The target was an addiction module toxin of the RelE/StbE family from Caldicellulosiruptor.

Target sequence: MGTSDKFNIILSKSAYKYLQRLPQNIRKRIATIIEEELSQDPFSSSKIKPLHGKLEGFYRYKESDLRIIYKVEKEQLTVYIYEIGPRGDIYKK

Starting nanobody (VHH), numbered sequentially along the chain: QLQLVESGGGLVQAGGSMRLSCAASRNIAGYSMGWHRQAPGKQRELVAKIFLEAPSYADSVKGRFTISRDNTKNTVYLQMNSLKVEDTAVYYCAARDYNDQKYYWGQGTQVTVSS

Predicted starting complex, target first:
Amino acid sequence: MGTSDKFNIILSKSAYKYLQRLPQNIRKRIATIIEEELSQDPFSSSKIKPLHGKLEGFYRYKESDLRIIYKVEKEQLTVYIYEIGPRGDIYKK
Amino acid sequence: QLQLVESGGGLVQAGGSMRLSCAASRNIAGYSMGWHRQAPGKQRELVAKIFLEAPSYADSVKGRFTISRDNTKNTVYLQMNSLKVEDTAVYYCAARDYNDQKYYWGQGTQVTVSS
Repeated sequence: MGTSDKFNIILSKSAYKYLQRLPQNIRKRIATIIEEELSQDPFSSSKIKPLHGKLEGFYRYKESDLRIIYKVEKEQLTVYIYEIGPRGDIYKK
Repeated sequence: QLQLVESGGGLVQAGGSMRLSCAASRNIAGYSMGWHRQAPGKQRELVAKIFLEAPSYADSVKGRFTISRDNTKNTVYLQMNSLKVEDTAVYYCAARDYNDQKYYWGQGTQVTVSS
């Protein structure tokens, strides 16, 4: 209960750099998703699925042809944005 | 260490406008910039912020306040229109590095809205 459902956001350096290469309108859309959806509820959206294998413990948020790969540190109320990229590139690791 | 200095506060009549400025001691491109305020007897509250070029606002100021930034001048602005007496507060500029959770705060600037 209370106001503690909001998660702090940390971007990896690679995710930040990728965002800077995107067109401004796309960057703003991803920023809104992170701040208005993931920081409020990183689990429930139909666009979110848990990942497995090498990325066990991570989640992905699907937005058009981009994916946001992230991990949730519940004890620190933090969403760590691990990687952002197009579908094919992001799953290679 | 990032240093932030607010300016532009003062006395204004209700219904008026005022623009606050926040000068940063170095490049602000790697930071989420924002404005918070603290009225007498109340806790500090977020007013507006820019995260990756996306602005957001507290409900109490939406439609009246506009946050903007000029990276070439390392400056963040808060344009306050249709001011109300309840907007009276000390306004603080804040910065948070995208890659960690460290916050940097200015010293604050007083805004007083008289009826």

Every effect on binding reported here came from a computed assessment of modelled structures, and none was measured in an experiment.

The N99->W mutation in CDR3 of the nanobody was predicted to be neutral relative to the starting design. N99 had formed a hydrogen bond with the backbone of target L11, whereas the tryptophan lay against target K13 and Y16. Nanobody R96 also lost its hydrogen bond to the backbone of target I9. The new packing may have roughly offset the lost polar contacts, and the starting sequence remained the best design so far.

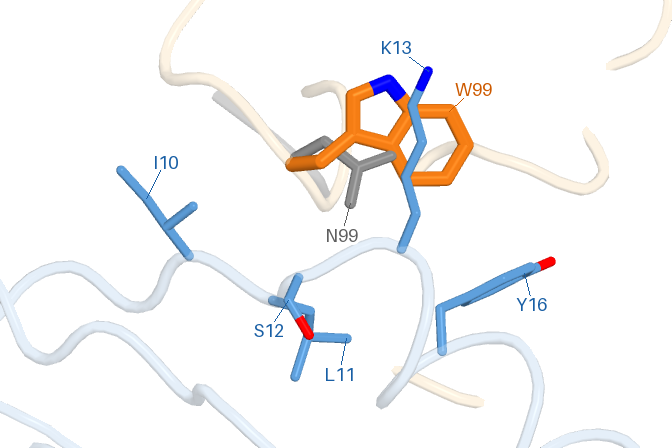
Close-up of N99->W, with the old side chain in gray, the new one in orange and target I10, L11, S12, K13 and Y16 in blue. Here and below, any dashes link polar atoms that lie close in one sampled model; only those that persist from model to model count as bonds in the text.

R96->H, also in CDR3, was predicted to destabilize the complex strongly and was not kept. The arginine had donated a hydrogen bond to the backbone of target I9. Histidine is shorter and mostly uncharged, but the mutant could not be placed reliably on the target, so the structural consequences were unclear.

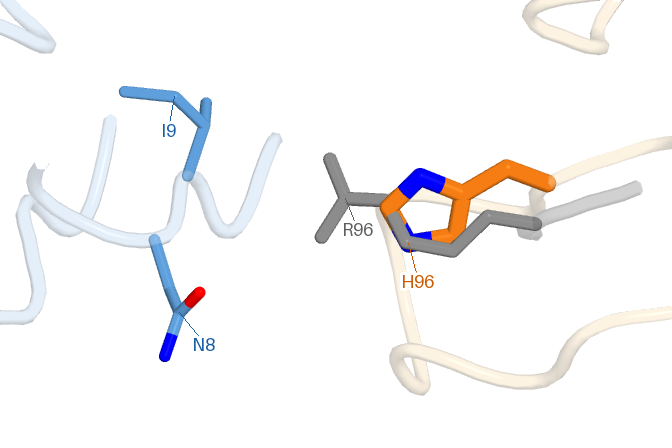
The R96->H mutation, shown with target N8 and I9.

In CDR2, F51->P was predicted to be highly deleterious. F51 had rested against target strand residue I9 and helix residues A31, I34 and E35, a largely nonpolar patch. Proline removes the aromatic ring and restricts the backbone, and either change could have been responsible. Modelling gave no dependable arrangement of the mutant complex, and F51 was retained.

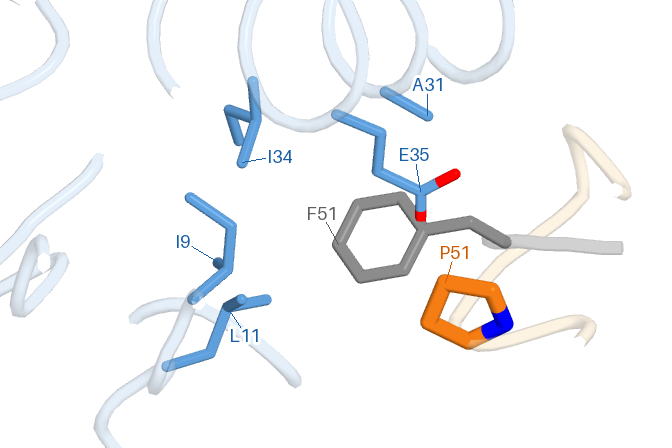
The F51->P mutation, shown with target I9, L11, A31, I34 and E35.

F51->V was likewise predicted to destabilize the complex greatly, and it was discarded. Its binding mode was also uncertain. Valine is hydrophobic and lacks the backbone ring of proline, which suggested that nonpolar character alone was insufficient here. A small, branched side chain probably could not reach from target I9 to A31 and I34 as the phenyl ring had.

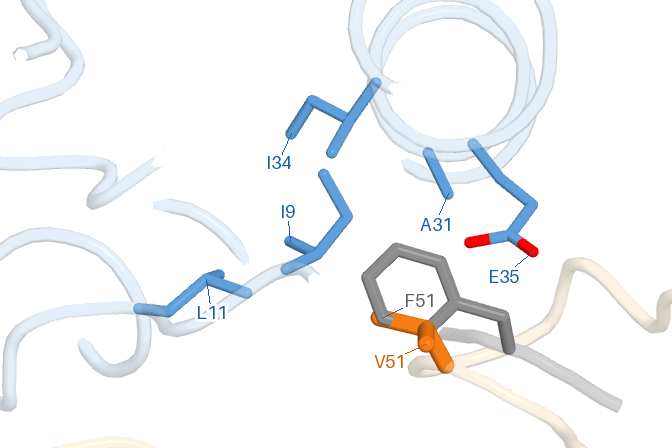
View of F51->V with target I9, L11, A31, I34 and E35.

The R96->W mutation was predicted to be strongly deleterious. No trustworthy model showed what replaced the hydrogen bond to the backbone of target I9. With neither histidine nor tryptophan tolerated, the position appeared to depend on the charge, reach or flexibility of arginine, which was left in place.

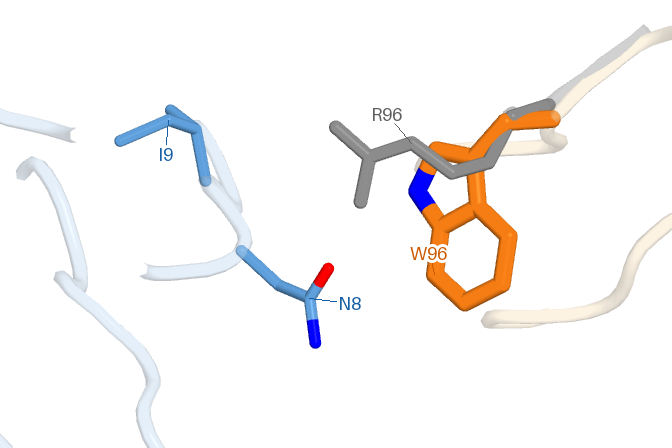
The R96->W mutant laid onto the pose of the earlier design, with target N8 and I9.

Q101->Y in CDR3 was predicted to leave the stability of the complex essentially unchanged. The glutamine had contacted target I10 and formed a hydrogen bond with target T78. Tyrosine packed against both residues without that bond, so an exchange of polar contact for packing seemed to be about even. The mutation was not adopted.

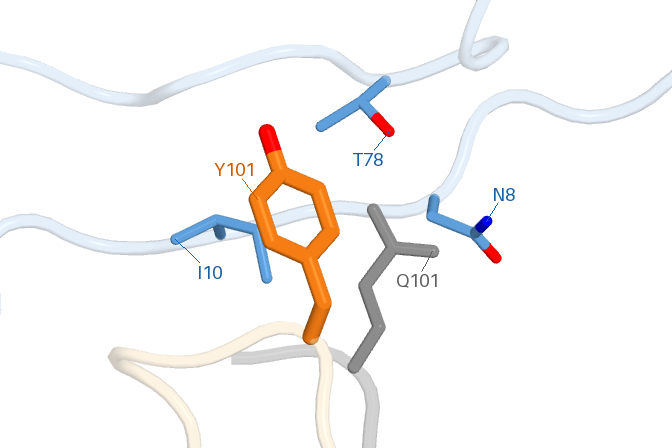
Close-up of Q101->Y with target N8, I10 and T78.

A neutral effect was also predicted for K49->Y in CDR2. The lysine had formed a salt bridge with target E35 but sat near the positive charge of target K6. Tyrosine removed both charge interactions, instead lying against E35 and hydrogen bonding to it. Nanobody F51 gained contact with target L11 and nanobody A54 with target A31, while nanobody R96 lost its bond to the target I9 backbone. These changes plausibly cancelled, and the starting sequence was still the best design so far.

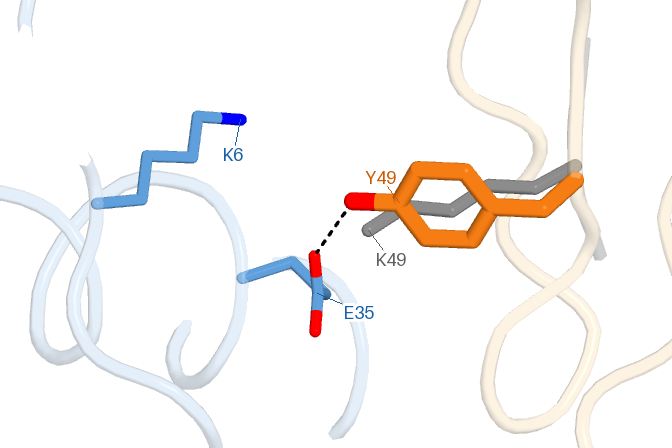
The K49->Y mutation, shown with target K6 and E35.

N99->F was predicted to stabilize the complex substantially, and this mutant became the best design so far. In place of the asparagine's hydrogen bond to the target L11 backbone, the phenyl ring lay across target L11, S12, K13 and Y16. Tryptophan had packed only against K13 and Y16, so the benefit probably came from a closer fit of the smaller ring along this stretch. The hydrogen bond from nanobody R96 moved from the target I9 backbone to target N8. The I9 bond therefore seemed dispensable, and its loss alone was unlikely to explain the earlier R96 mutants.

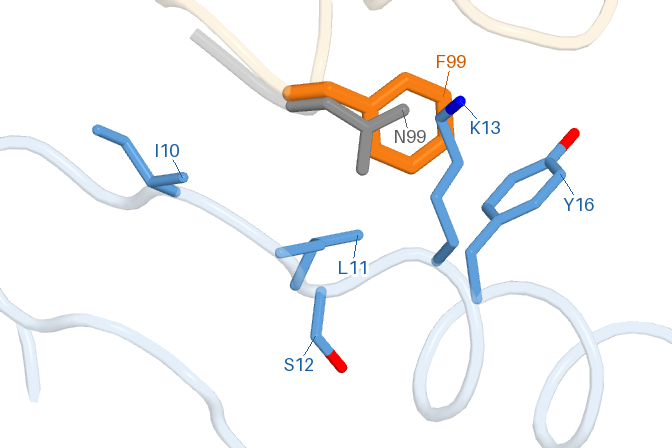
View of N99->F with target I10, L11, S12, K13 and Y16.

Added to the F99 design, A29->I in CDR1 was predicted to be deleterious and was rejected. Both alanine and isoleucine formed a hydrogen bond to target Y16 through their backbone, and the larger side chain added no contact. Elsewhere, nanobody Q101 lost a hydrogen bond to target N8. The contacts at position 29 itself did not explain the penalty.

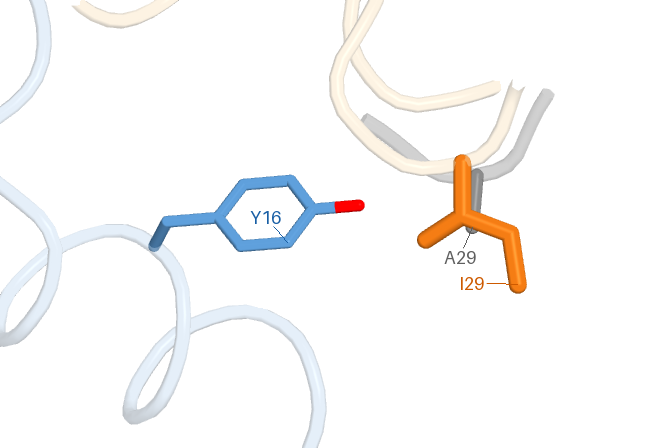
The A29->I mutation, shown with target Y16.

Y103->L in CDR3 was predicted to be neutral against the best design so far. Neither side chain made a persistent contact with the target, but other parts of the interface shifted. Nanobody A54 met target A31, and nanobody Q101 gained a hydrogen bond to the target I9 backbone. Conversely, nanobody L52 lost its packing against target L11 and L19, and nanobody R96 its bond to target N8. The gains and losses apparently balanced, and the mutant was set aside.

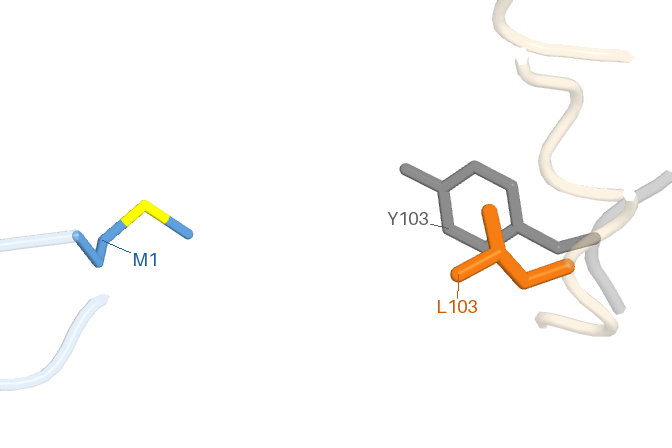
Close-up of Y103->L with target M1.

The CDR2 mutation L52->F was predicted to be beneficial, and it joined N99->F in the best design so far. Leucine had contacted target L11, Y16, L19 and A31. Phenylalanine kept all of these and also reached target R27. Nearby, nanobody F51 gained contact with target L11, and nanobody A54 with target A31 and T32. Hydrogen bonds from nanobody E53 to target Q24 and from nanobody Q101 to target N8 were lost. Fuller occupation of the hydrophobic surface between the target's strand and helices probably outweighed those losses.

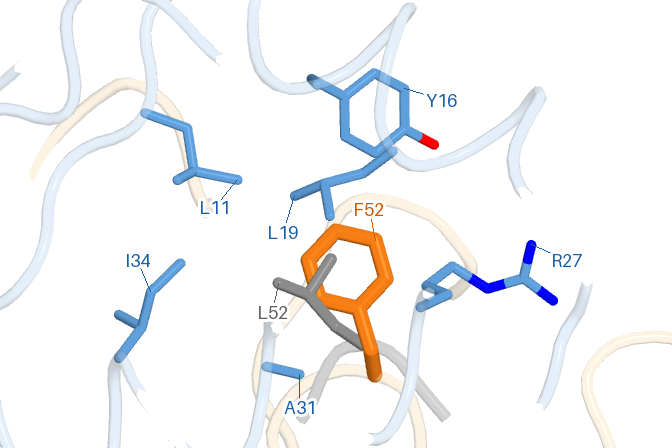
The L52->F mutation, shown with target L11, Y16, L19, R27, A31 and I34.

In this double mutant, F99->Y was predicted to destabilize the complex. The phenylalanine had lain against target S12, K13 and Y16, but tyrosine kept only the K13 contact. A hydroxyl group adds length and is costly to bury without a partner, so it may have displaced the ring. Together with the tryptophan mutant, this suggested a site suited to a compact, wholly nonpolar ring, and F99 was kept.

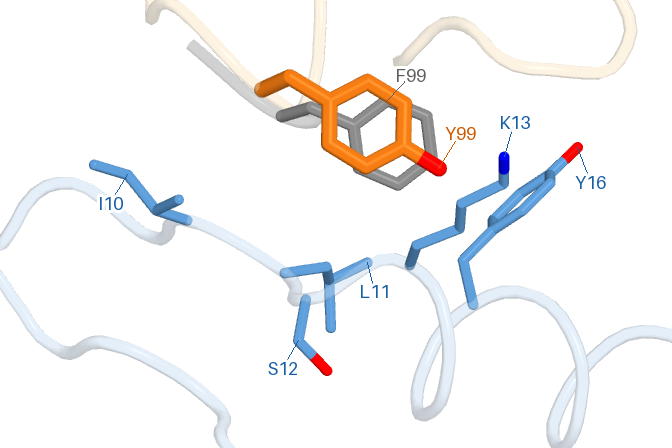
View of F99->Y with target I10, L11, S12, K13 and Y16.

F52->R was predicted to be severely deleterious and was not carried forward. The phenyl ring had been surrounded by target L11, Y16, L19, R27 and A31, whereas the mutant had no well-defined position on the target. In the original orientation, arginine would presumably have brought a positive charge onto a hydrophobic surface and close to target R27. Leucine and phenylalanine both avoided those costs.

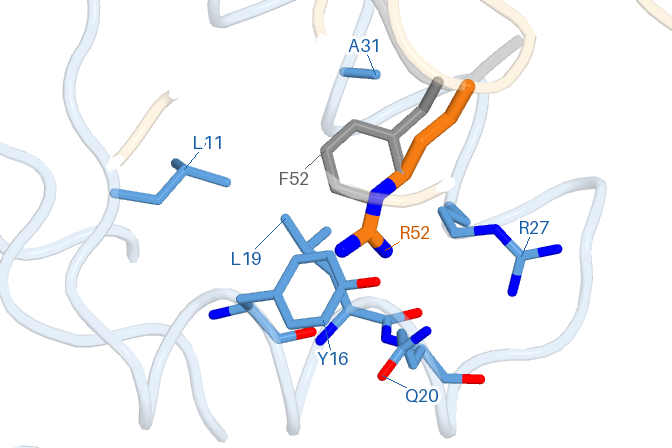
The F52->R mutant laid onto the pose of the earlier design, with target L11, Y16, L19, Q20, R27 and A31.

No appreciable change in stability was predicted for Y57->W in CDR2. The tyrosine had only grazed target M1, G2 and T3, and the tryptophan settled against M1. Chain termini are often mobile, which may be why packing at this edge of the interface brought no clear benefit. The best design so far retained Y57.

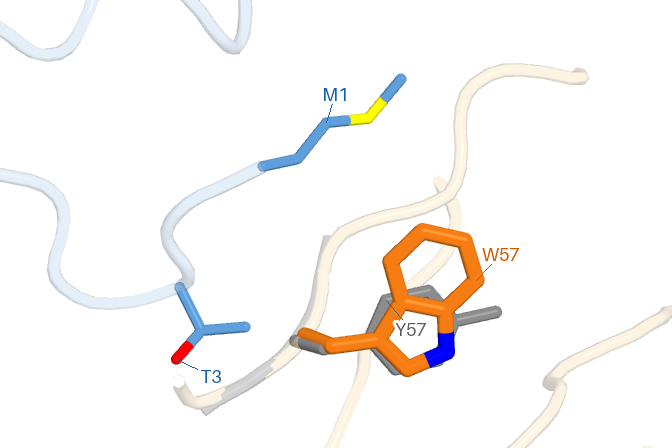
Close-up of Y57->W with target M1 and T3.

Y98->R in CDR3 was predicted to be deleterious. The tyrosine had packed against target L11 and Y16 while its backbone formed a hydrogen bond with that of L11. Arginine preserved both interactions with L11 but gave up Y16. It also packed against target I9, bonded to the I9 backbone and formed a salt bridge with target E35. Further gains included hydrogen bonds from nanobody K49 to the target E35 backbone and from nanobody S56 to target E36, along with contact between nanobody F52 and target Q20. However, nanobody F51 lost its packing against target I9, A31 and I34. The added polar interactions apparently did not compensate for the disturbed aromatic packing, and Y98 was retained.

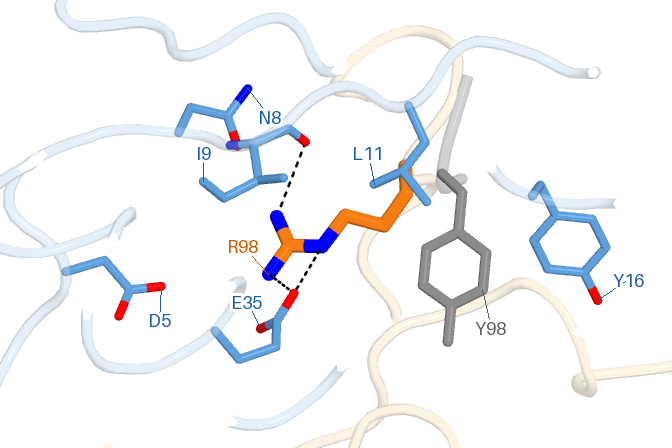
The Y98->R mutation, shown with target D5, N8, I9, L11, Y16 and E35.

Y103->L, now made in the design carrying both F52 and F99, was predicted to stabilize the complex and was incorporated into the best design so far. As before, neither residue at position 103 engaged the target consistently. Nanobody F99 gained contact with target L11, and nanobody L46 lost contact with target T3. The benefit was presumably indirect, perhaps through better seating of F99, although the contacts did not establish a mechanism. The same mutation had been neutral when position 52 was leucine, so its effect appeared to depend on the surrounding sequence.

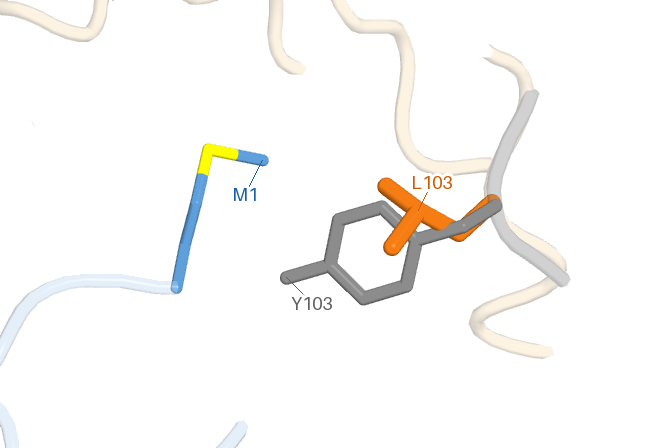
View of Y103->L with target M1.

In the resulting triple mutant, F51->W was predicted to destabilize the complex markedly, and it was rejected. Tryptophan contacted the same target residues as phenylalanine, namely I9, L11, A31, I34 and E35, but neighboring nanobody F52 lost contact with target A31. The larger indole may have crowded the surface shared by these adjacent rings, although so modest a change in contacts did not fully account for so large a penalty.

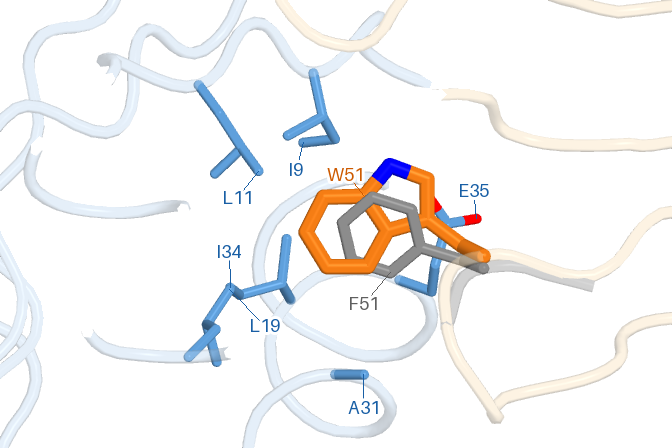
Close-up of F51->W with target I9, L11, L19, A31, I34 and E35.

F51->R was predicted to be strongly deleterious as well, and F51 was kept. Whereas the phenyl ring had fitted against target I9, L11, A31, I34 and E35, no reliable binding mode emerged for the mutant. Despite the nearby acidic E35, a charged side chain was probably unsuited to this mostly nonpolar patch. Taken with proline, valine and tryptophan, the result suggested a need for both the shape and the hydrophobicity of phenylalanine.

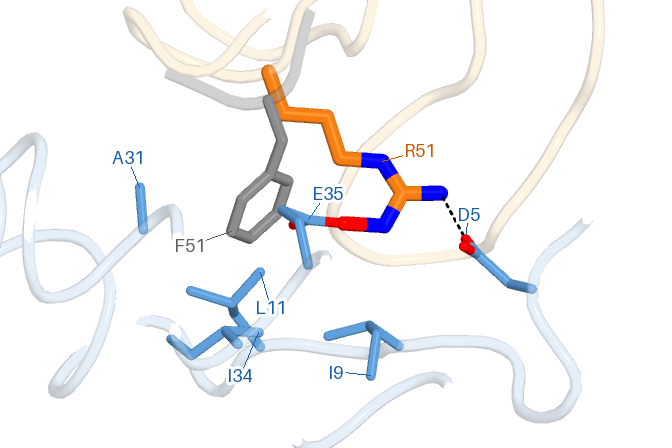
The F51->R mutation, shown with target D5, I9, L11, A31, I34 and E35.

The best design overall combined L52->F, N99->F and Y103->L. It was predicted to form a much more stable complex than the starting nanobody, and its interface was modelled with confidence.

Final sequence: QLQLVESGGGLVQAGGSMRLSCAASRNIAGYSMGWHRQAPGKQRELVAKIFFEAPSYADSVKGRFTISRDNTKNTVYLQMNSLKVEDTAVYYCAARDYFDQKLYWGQGTQVTVSS

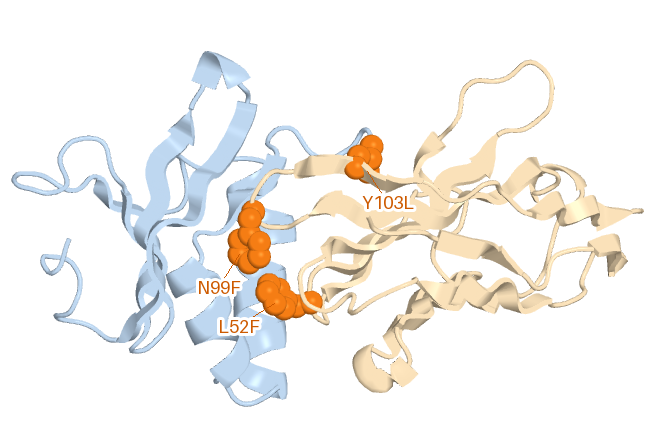
The whole final complex, with the target in pale blue, the nanobody in pale orange and the side chains that differ from the start as orange spheres.

The predictions favored a binder that covered the nonpolar surface around target L11 with closely fitting aromatic rings from positions 51, 52, 98 and 99. In CDR2, phenylalanine was preferred at position 51, against target I9, L11, A31, I34 and E35, and at position 52, against target L11, Y16, L19, R27 and A31. In CDR3, tyrosine at position 98 paired its backbone with target L11 and packed against L11 and Y16, while phenylalanine at position 99 covered target L11, S12, K13 and Y16.

Polar contacts bordered this core in the final model, with salt bridges from nanobody K49 to target D5 and E35 and from nanobody E53 to target R27, and a hydrogen bond from nanobody Q101 to the target I9 backbone. Nanobody positions 49, 57 and 101 accepted the aromatic replacements tried, without predicted gain. Arginine was favored at position 96 and, once F52 and F99 were both present, leucine at position 103, although direct contacts explained neither preference.

In the binder, the predictions disfavored arginine at positions 51, 52 and 98, a smaller or larger side chain at 51, histidine or tryptophan at 96, and isoleucine at 29. At position 99, neither tyrosine nor tryptophan matched phenylalanine. Overall, they favored preserving the fit of the aromatic core over adding bulk or polar bonds at its expense.